The starting design was an 83-residue minibinder that lay against a largely helical face of rubrerythrin from Acidobacteriaceae, making contact through its second and third helices.

Target sequence: MNEQTIKNLSTAMHGEAFAYAKYLLFAEHARQNGNTKVADLFESTAKTERFEHFSEEAQLAGLVGSDSDNLKDAIEGESYETETMYREFAQQAKQAGDLEAAKRFEEIRLDEAKHRDAFNAVLNELKK

Starting sequence: DMTPAERAALVARERRNLAEAERRFGDRGSPRFNLFRVQFKEAIEAAEAVVARPGDFTPSERRIIMGGLQLQGRRFQRVVAQE

The two are predicted to dock like this:
Amino acid sequence: MNEQTIKNLSTAMHGEAFAYAKYLLFAEHARQNGNTKVADLFESTAKTERFEHFSEEAQLAGLVGSDSDNLKDAIEGESYETETMYREFAQQAKQAGDLEAAKRFEEIRLDEAKHRDAFNAVLNELKK
Amino acid sequence: DMTPAERAALVARERRNLAEAERRFGDRGSPRFNLFRVQFKEAIEAAEAVVARPGDFTPSERRIIMGGLQLQGRRFQRVVAQE
Repeated sequence: MNEQTIKNLSTAMHGEAFAYAKYLLFAEHARQNGNTKVADLFESTAKTERFEHFSEEAQLAGLVGSDSDNLKDAIEGESYETETMYREFAQQAKQAGDLEAAKRFEEIRLDEAKHRDAFNAVLNELKK
Repeated sequence: DMTPAERAALVARERRNLAEAERRFGDRGSPRFNLFRVQFKEAIEAAEAVVARPGDFTPSERRIIMGGLQLQGRRFQRVVAQE
């Protein structure tokens, strides 16, 4: 596969994943406003993004490996999020005076550590 | 926290790792190999900018970028081993 096609595939997958989560939020808002037609459209579009577009793109990209490989990949990602990314985000927000965001980043950081530990425990059981 | 020399050494090592894998598999690697190769290459490029112009980044930004390189390097090494 051409390198530019691989880059475009990665970009598309990130966009589809973000749009999926975003459209579900838009649907929730529209339902709270009583705009059921708007809500239904966002929900159906979100399903297409996740269960058609993203799934097809992920298959082409080979995103999904073995259970063991996927667990290792998740552990590495959660470790980076816990040890570096969310810690730095919380510190940056605090230094900027954005205290609510700083607190939220720290709370998420602690949750990512729990995810890391849970994935690692399951990986260790899988290897038995 | 990494020193400037440690950042440069890490980037140089990871660039060599990328070049070696590209020589072994080239454009004929599996889709999975190529996905992680592109992600790893992007992380290397970001870290190279930190090495070349560290003053363009805050200390926090440098840590985020260098940590991202380490993450993508570990992911790529695992995919190479399975290739």

On binder helix 2, L35 and V38 covered a hydrophobic patch comprising target I6, M13, A61 and L63, while R32 hydrogen-bonded to the adjoining target loop. Helix 3 laid I64 and L71 across target Y80 and F89, flanked by arginines paired with target D73, E76 and E88. All structures and binding outcomes described here were computed, and none was measured.

The first design changed Q to E at position 72, a helix 3 site without steady target contact. Predicted affinity was flat. The glutamate also found no partner, suggesting that the site lay outside the interface, although binder R74 now rested against target E76. The starting design remained the parent sequence, which was replaced only when a design improved on it.

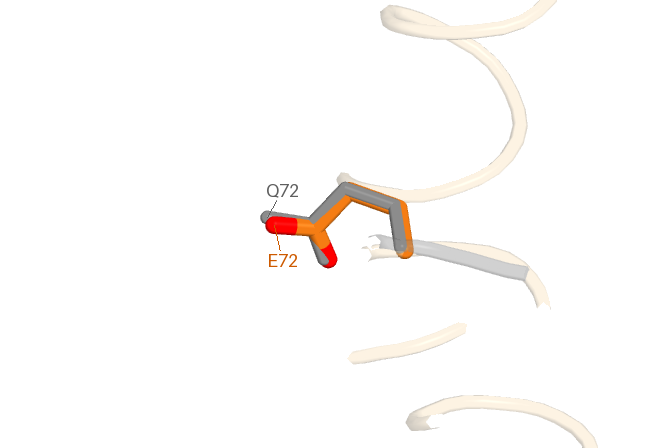
Q to E at position 72, with the old side chain gray and the new one orange; target residues, blue elsewhere, are too distant to appear. Here and below, any dashes link polar atoms that lie close in one sampled model; the description keeps to bonds found in a majority of the models.

The second design changed L to D at position 35, where leucine had nestled against target M13, A61 and L63. With this mutation included, the binder was predicted to fall far short of the parent sequence. It could not be placed on the target with confidence, probably because burying a carboxylate in a hydrophobic patch is costly.

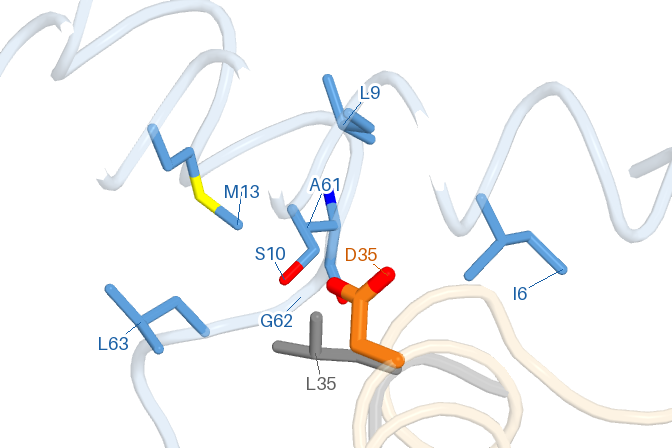
L to D at position 35, overlaid on the parent pose near target M13, A61 and L63.

Next came G to K at position 68 in helix 3, where glycine had only grazed target Y80. Following this mutation, the binder was predicted to bind more tightly. Lysine lay against Y80, its methylene groups plausibly covering aromatic surface that glycine could not reach. This design became the parent sequence.

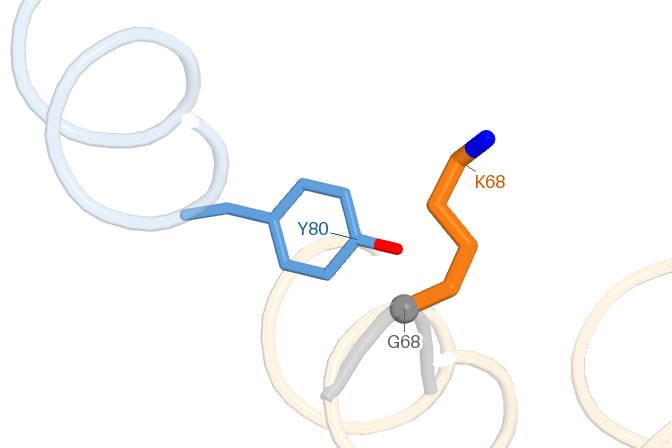
G to K at position 68, beside target Y80.

In the same helix, I to V at position 64 was combined with G to L at position 73. Isoleucine had contacted target E88 and F89, with a backbone hydrogen bond to Y80, whereas the glycine had no steady partner. The pair was a predicted gain for binding, and both mutations were carried forward. Valine kept the same contacts and leucine made none, so the contacts did not explain the gain or show which mutation mattered.

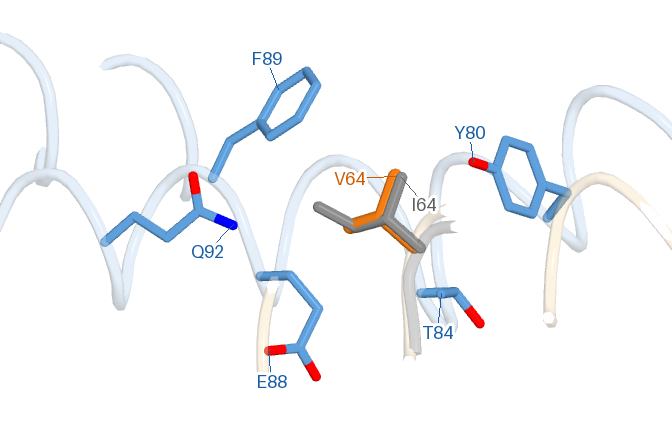
I to V at position 64, near target Y80, E88 and F89.

The fifth design changed K to I at position 68 and Q to H at position 82. Lysine had rested on target Y80, and glutamine, near the binder's C terminus, had hydrogen-bonded to target D69. Under these mutations, computed affinity moved sharply downward. Both contacts survived, but binder V64 lost target F89, L71 lost target G77, and R75 lost its bond to the target D73 backbone. Helix 3 may have shifted in response to either mutation.

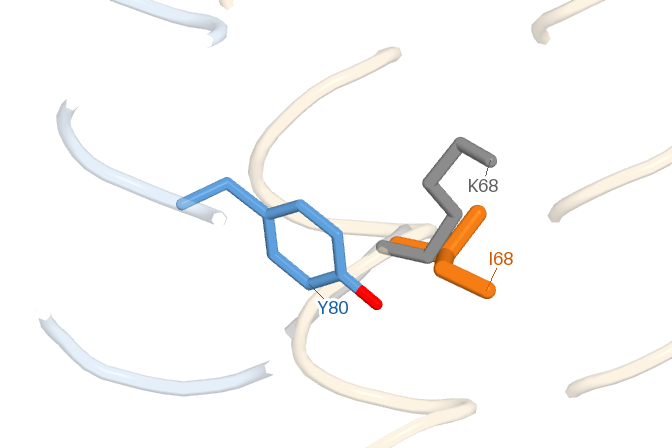
K to I at position 68, beside target Y80.

In helix 2, N to P at position 34 replaced a residue touching target I6. This variant probably bound less well, according to the prediction. Proline still touched I6, but binder P31 and R32 lost their contacts with target A61. Proline lacks an amide hydrogen and may have distorted the start of the helix.

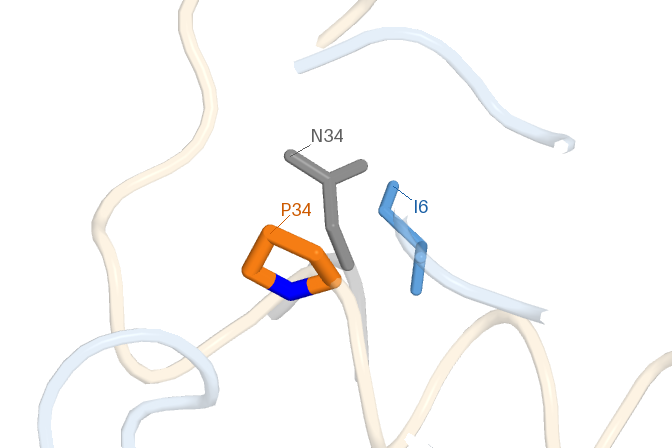
N to P at position 34, beside target I6.

The seventh design paired R to K at position 32 with Q to Y at position 39. Arginine had hydrogen-bonded to the backbone of target A61, G62 and L63, while glutamine had brushed target S10. Predicted affinity stayed level, and neither mutation was kept. Lysine retained only the main-chain bond to A61, and binder R37 lost its salt bridge to target E3. New hydrogen bonds from the tyrosine to target H14 and from binder D27 to target M1 may have offset these losses.

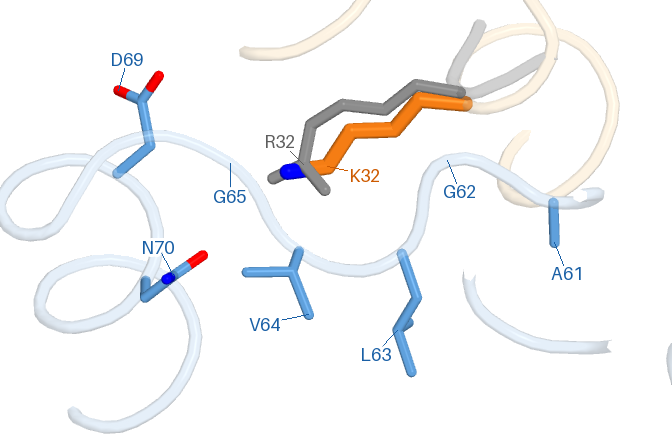
R to K at position 32, near target A61, G62 and L63.

In helix 3, E to R at position 61 accompanied R to E at position 74. The original residues had only skimmed target Q92 and E76, respectively. With both mutations present, the binder was expected to underperform the parent sequence. Position 61 remained peripheral, the new glutamate pressed against target E76, and binder V64 lost target F89. Repulsion between the carboxylates was a plausible contributor, though it was not tested alone.

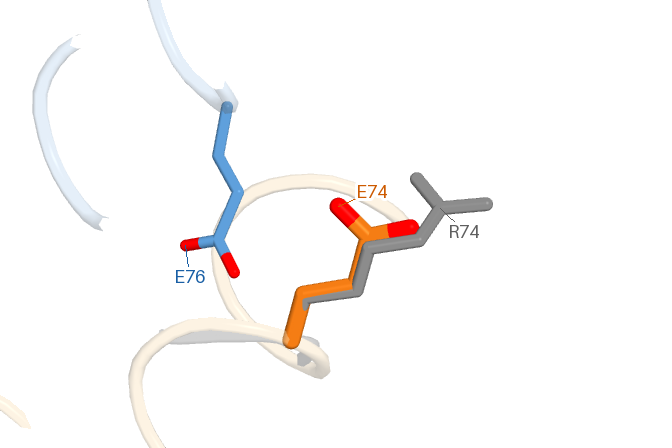
R to E at position 74, beside target E76.

The ninth design changed R to V at position 32 and R to Y at position 75. The former arginine had bonded to the target loop at G62 and L63, and the latter had formed a salt bridge with target D73. Following these mutations, the binder was predicted to bind far less tightly. Tyrosine hydrogen-bonded to the backbone of target D73 and G77, but the salt bridge and both loop bonds were gone. Either loss could have outweighed the new contacts.

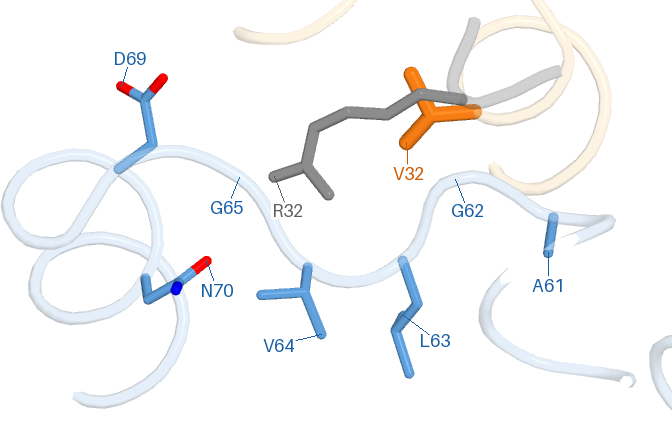
R to V at position 32, near target A61, G62 and L63.

R to L at position 32, the same loop-binding site, was then combined with S to Y at position 60, where serine had hydrogen-bonded to target E88 and Q92. The combination was a large predicted loss for binding. Leucine could not reproduce the arginine's side-chain bonds, and tyrosine lay against target Q91, Q92 and Q95 without the serine's bonds. Packing apparently substituted poorly for polar contacts at one or both sites.

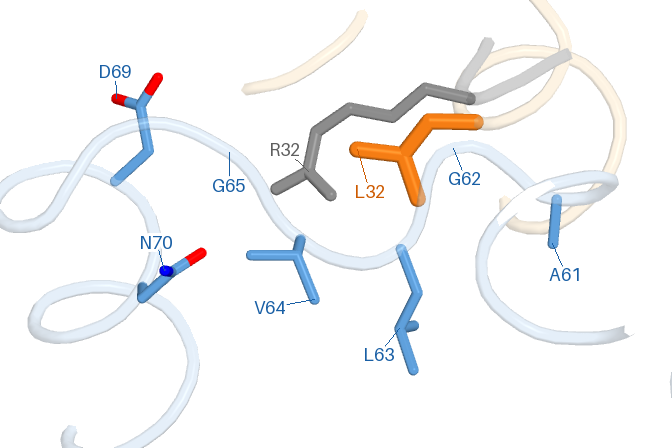
R to L at position 32, near target A61, G62 and L63.

The eleventh design changed only R to Y at position 74, which had been in marginal contact with target E76. Under this mutation, modelled affinity declined. Tyrosine settled against E76, but binder V64 and L71 lost target F89 and G77, respectively, and binder R75 lost its backbone bond to target D73. Accommodating the ring may have displaced helix 3.

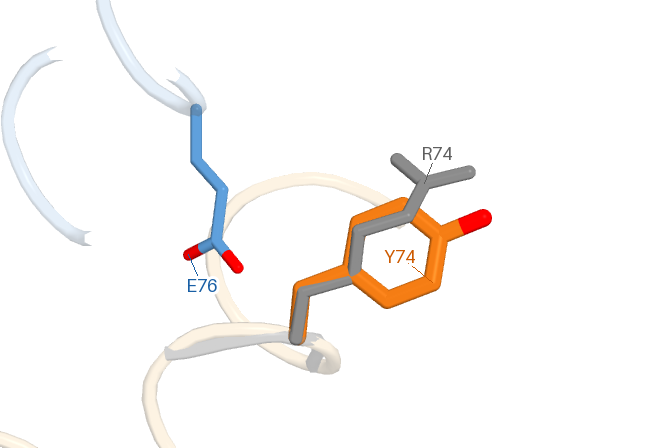
R to Y at position 74, beside target E76.

R to M at position 37 was next paired with S to L at position 60. Arginine had formed a salt bridge with target E3, and serine had bonded to target E88 and Q92. The prediction was that this variant probably bound much worse. Methionine made no steady contact, and leucine touched target Q91 and Q92 without hydrogen bonding. Both designs replacing S60 thus fared badly, which suggested a role for its small hydroxyl side chain, although each carried a second mutation.

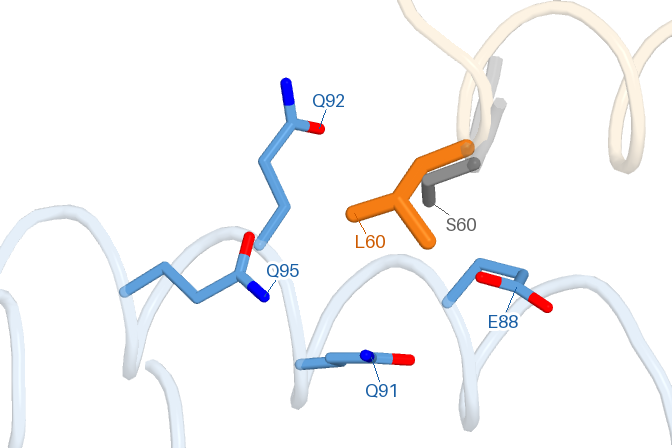
S to L at position 60, near target E88, Q91 and Q92.

The thirteenth design changed L to T at position 71, where leucine had spanned target E76, G77 and Y80. Predicted affinity was down. Threonine no longer reached G77, and binder P31 and R32 lost contacts with target A61, although binder R74 gained a salt bridge to target E76. The shorter, more polar side chain probably filled this central site less well.

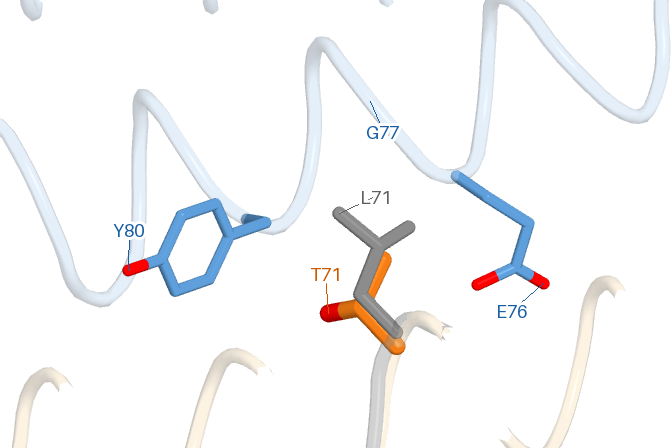
L to T at position 71, against target E76, G77 and Y80.

D to V at position 27, a loop residue that had brushed target M1, was combined with P to I at position 31, which had rested on target A61. As long as both were included, the binder was expected to trail the parent sequence. Valine had no steady contact, and isoleucine kept A61, but neighboring R32 lost its main-chain bond to that target residue. The entry into helix 2 may have been reshaped.

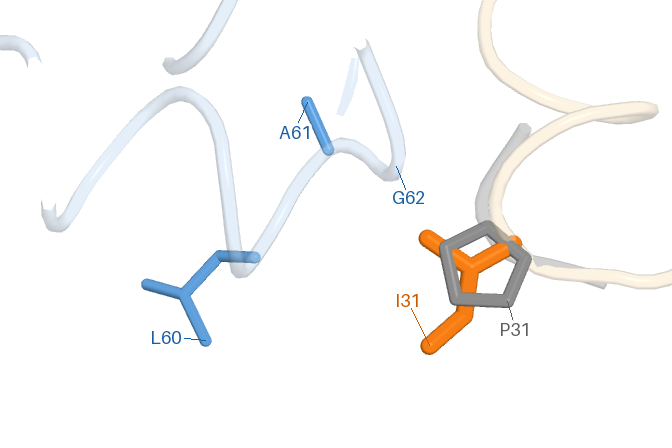
P to I at position 31, near target L60, A61 and G62.

The fifteenth design changed F to L at position 57, a loop site with no steady target contact, and Q to S at position 82, which had hydrogen-bonded to target D69. Following these mutations, the binder was predicted to bind about as tightly as the parent sequence, which was retained. Leucine stayed clear of the target and serine scarcely reached D69, suggesting that this hydrogen bond contributed little.

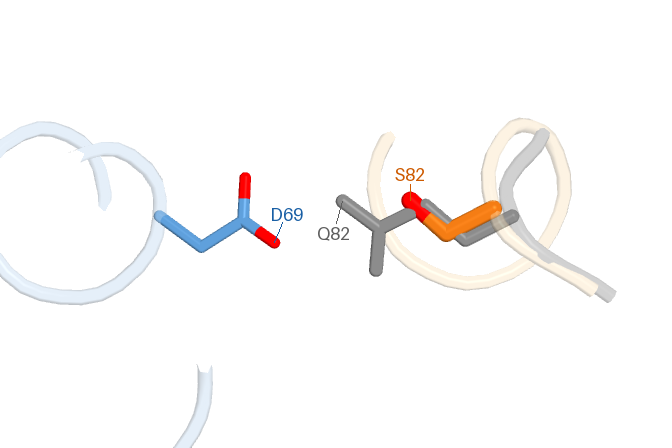
Q to S at position 82, beside target D69.

In helix 2, P to N at position 31 was paired with N to K at position 34. The original residues had touched target A61 and I6, respectively. The pair was a predicted gain for binding and entered the parent sequence. Both contacts persisted, while asparagine added packing on target M1 and I6 and hydrogen bonds to the backbone of target M1 and L60. Lysine also bonded to the M1 backbone, and binder L35 picked up target S10 and M13. Together, the mutations probably tied helix 2 to the target's N terminus.

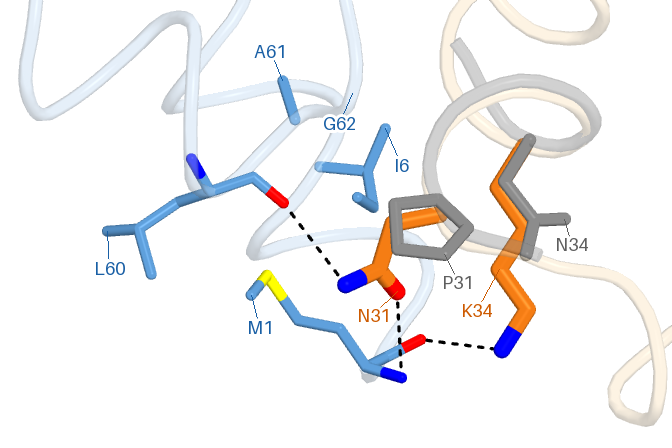
P to N at position 31 and N to K at position 34, near target M1, I6, L60 and A61.

The seventeenth design changed E to D at position 42 and V to Y at position 64. Glutamate had grazed target K7, and valine had contacted target Y80, E88 and F89. As modelled, this variant probably bound more weakly. Aspartate made no steady contact, and tyrosine kept the valine's contacts, but binder S60 lost its bond to target Q92. The larger ring may have crowded this region, though its effect was not isolated.

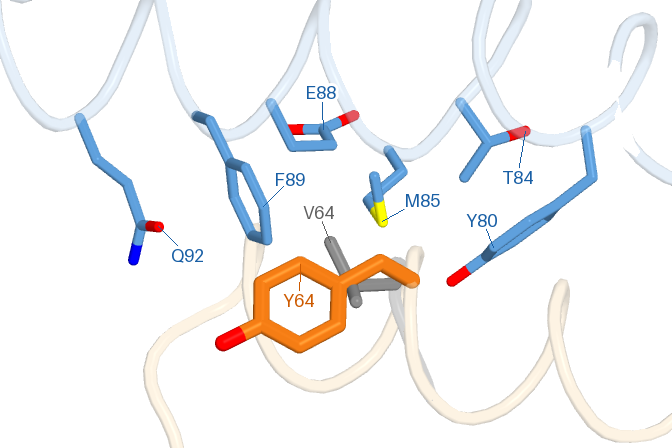
V to Y at position 64, near target Y80, E88, F89 and Q92.

The best design overall was the sixteenth, which differed from the start by N31, K34, V64, K68 and L73. Its interface was modelled with confidence, and its predicted binding was far better than that of the starting design.

Final sequence: DMTPAERAALVARERRNLAEAERRFGDRGSNRFKLFRVQFKEAIEAAEAVVARPGDFTPSERRVIMGKLQLQLRRFQRVVAQE

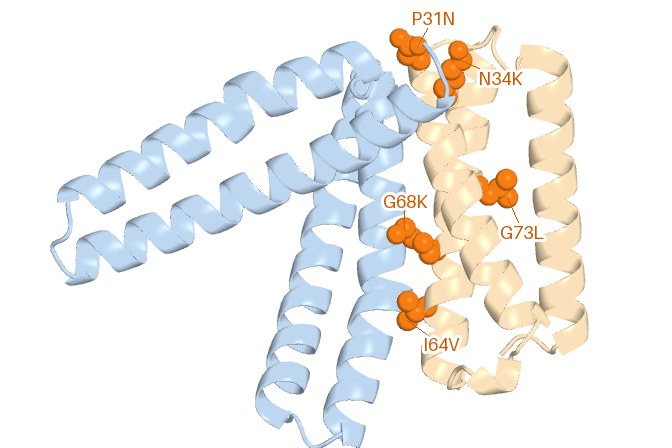
The final complex, with the target pale blue, the binder pale orange and the mutated side chains as orange spheres.

The predictions favored a binder with hydrophobic contacts on both helices, bordered by polar anchors. On helix 2, this meant leucine at position 35 for the patch around target M13, arginine at 32 for the target loop backbone, and the hydrogen-bond donors N31 and K34 together for target M1. On helix 3, it meant leucine at 71 and a long lysine at 68 against target Y80, a compact aliphatic residue at 64 and, on evidence from paired mutations only, serine at 60 and arginine at 75. Binder K41, R63 and R78 also complemented target acids but were never varied. The predictions disfavored an acid at 35, proline at 34, a short polar residue at 71 and tyrosine at 74, and less certainly an acid at 74, hydrophobic residues at 32 and added bulk at 60 or 64.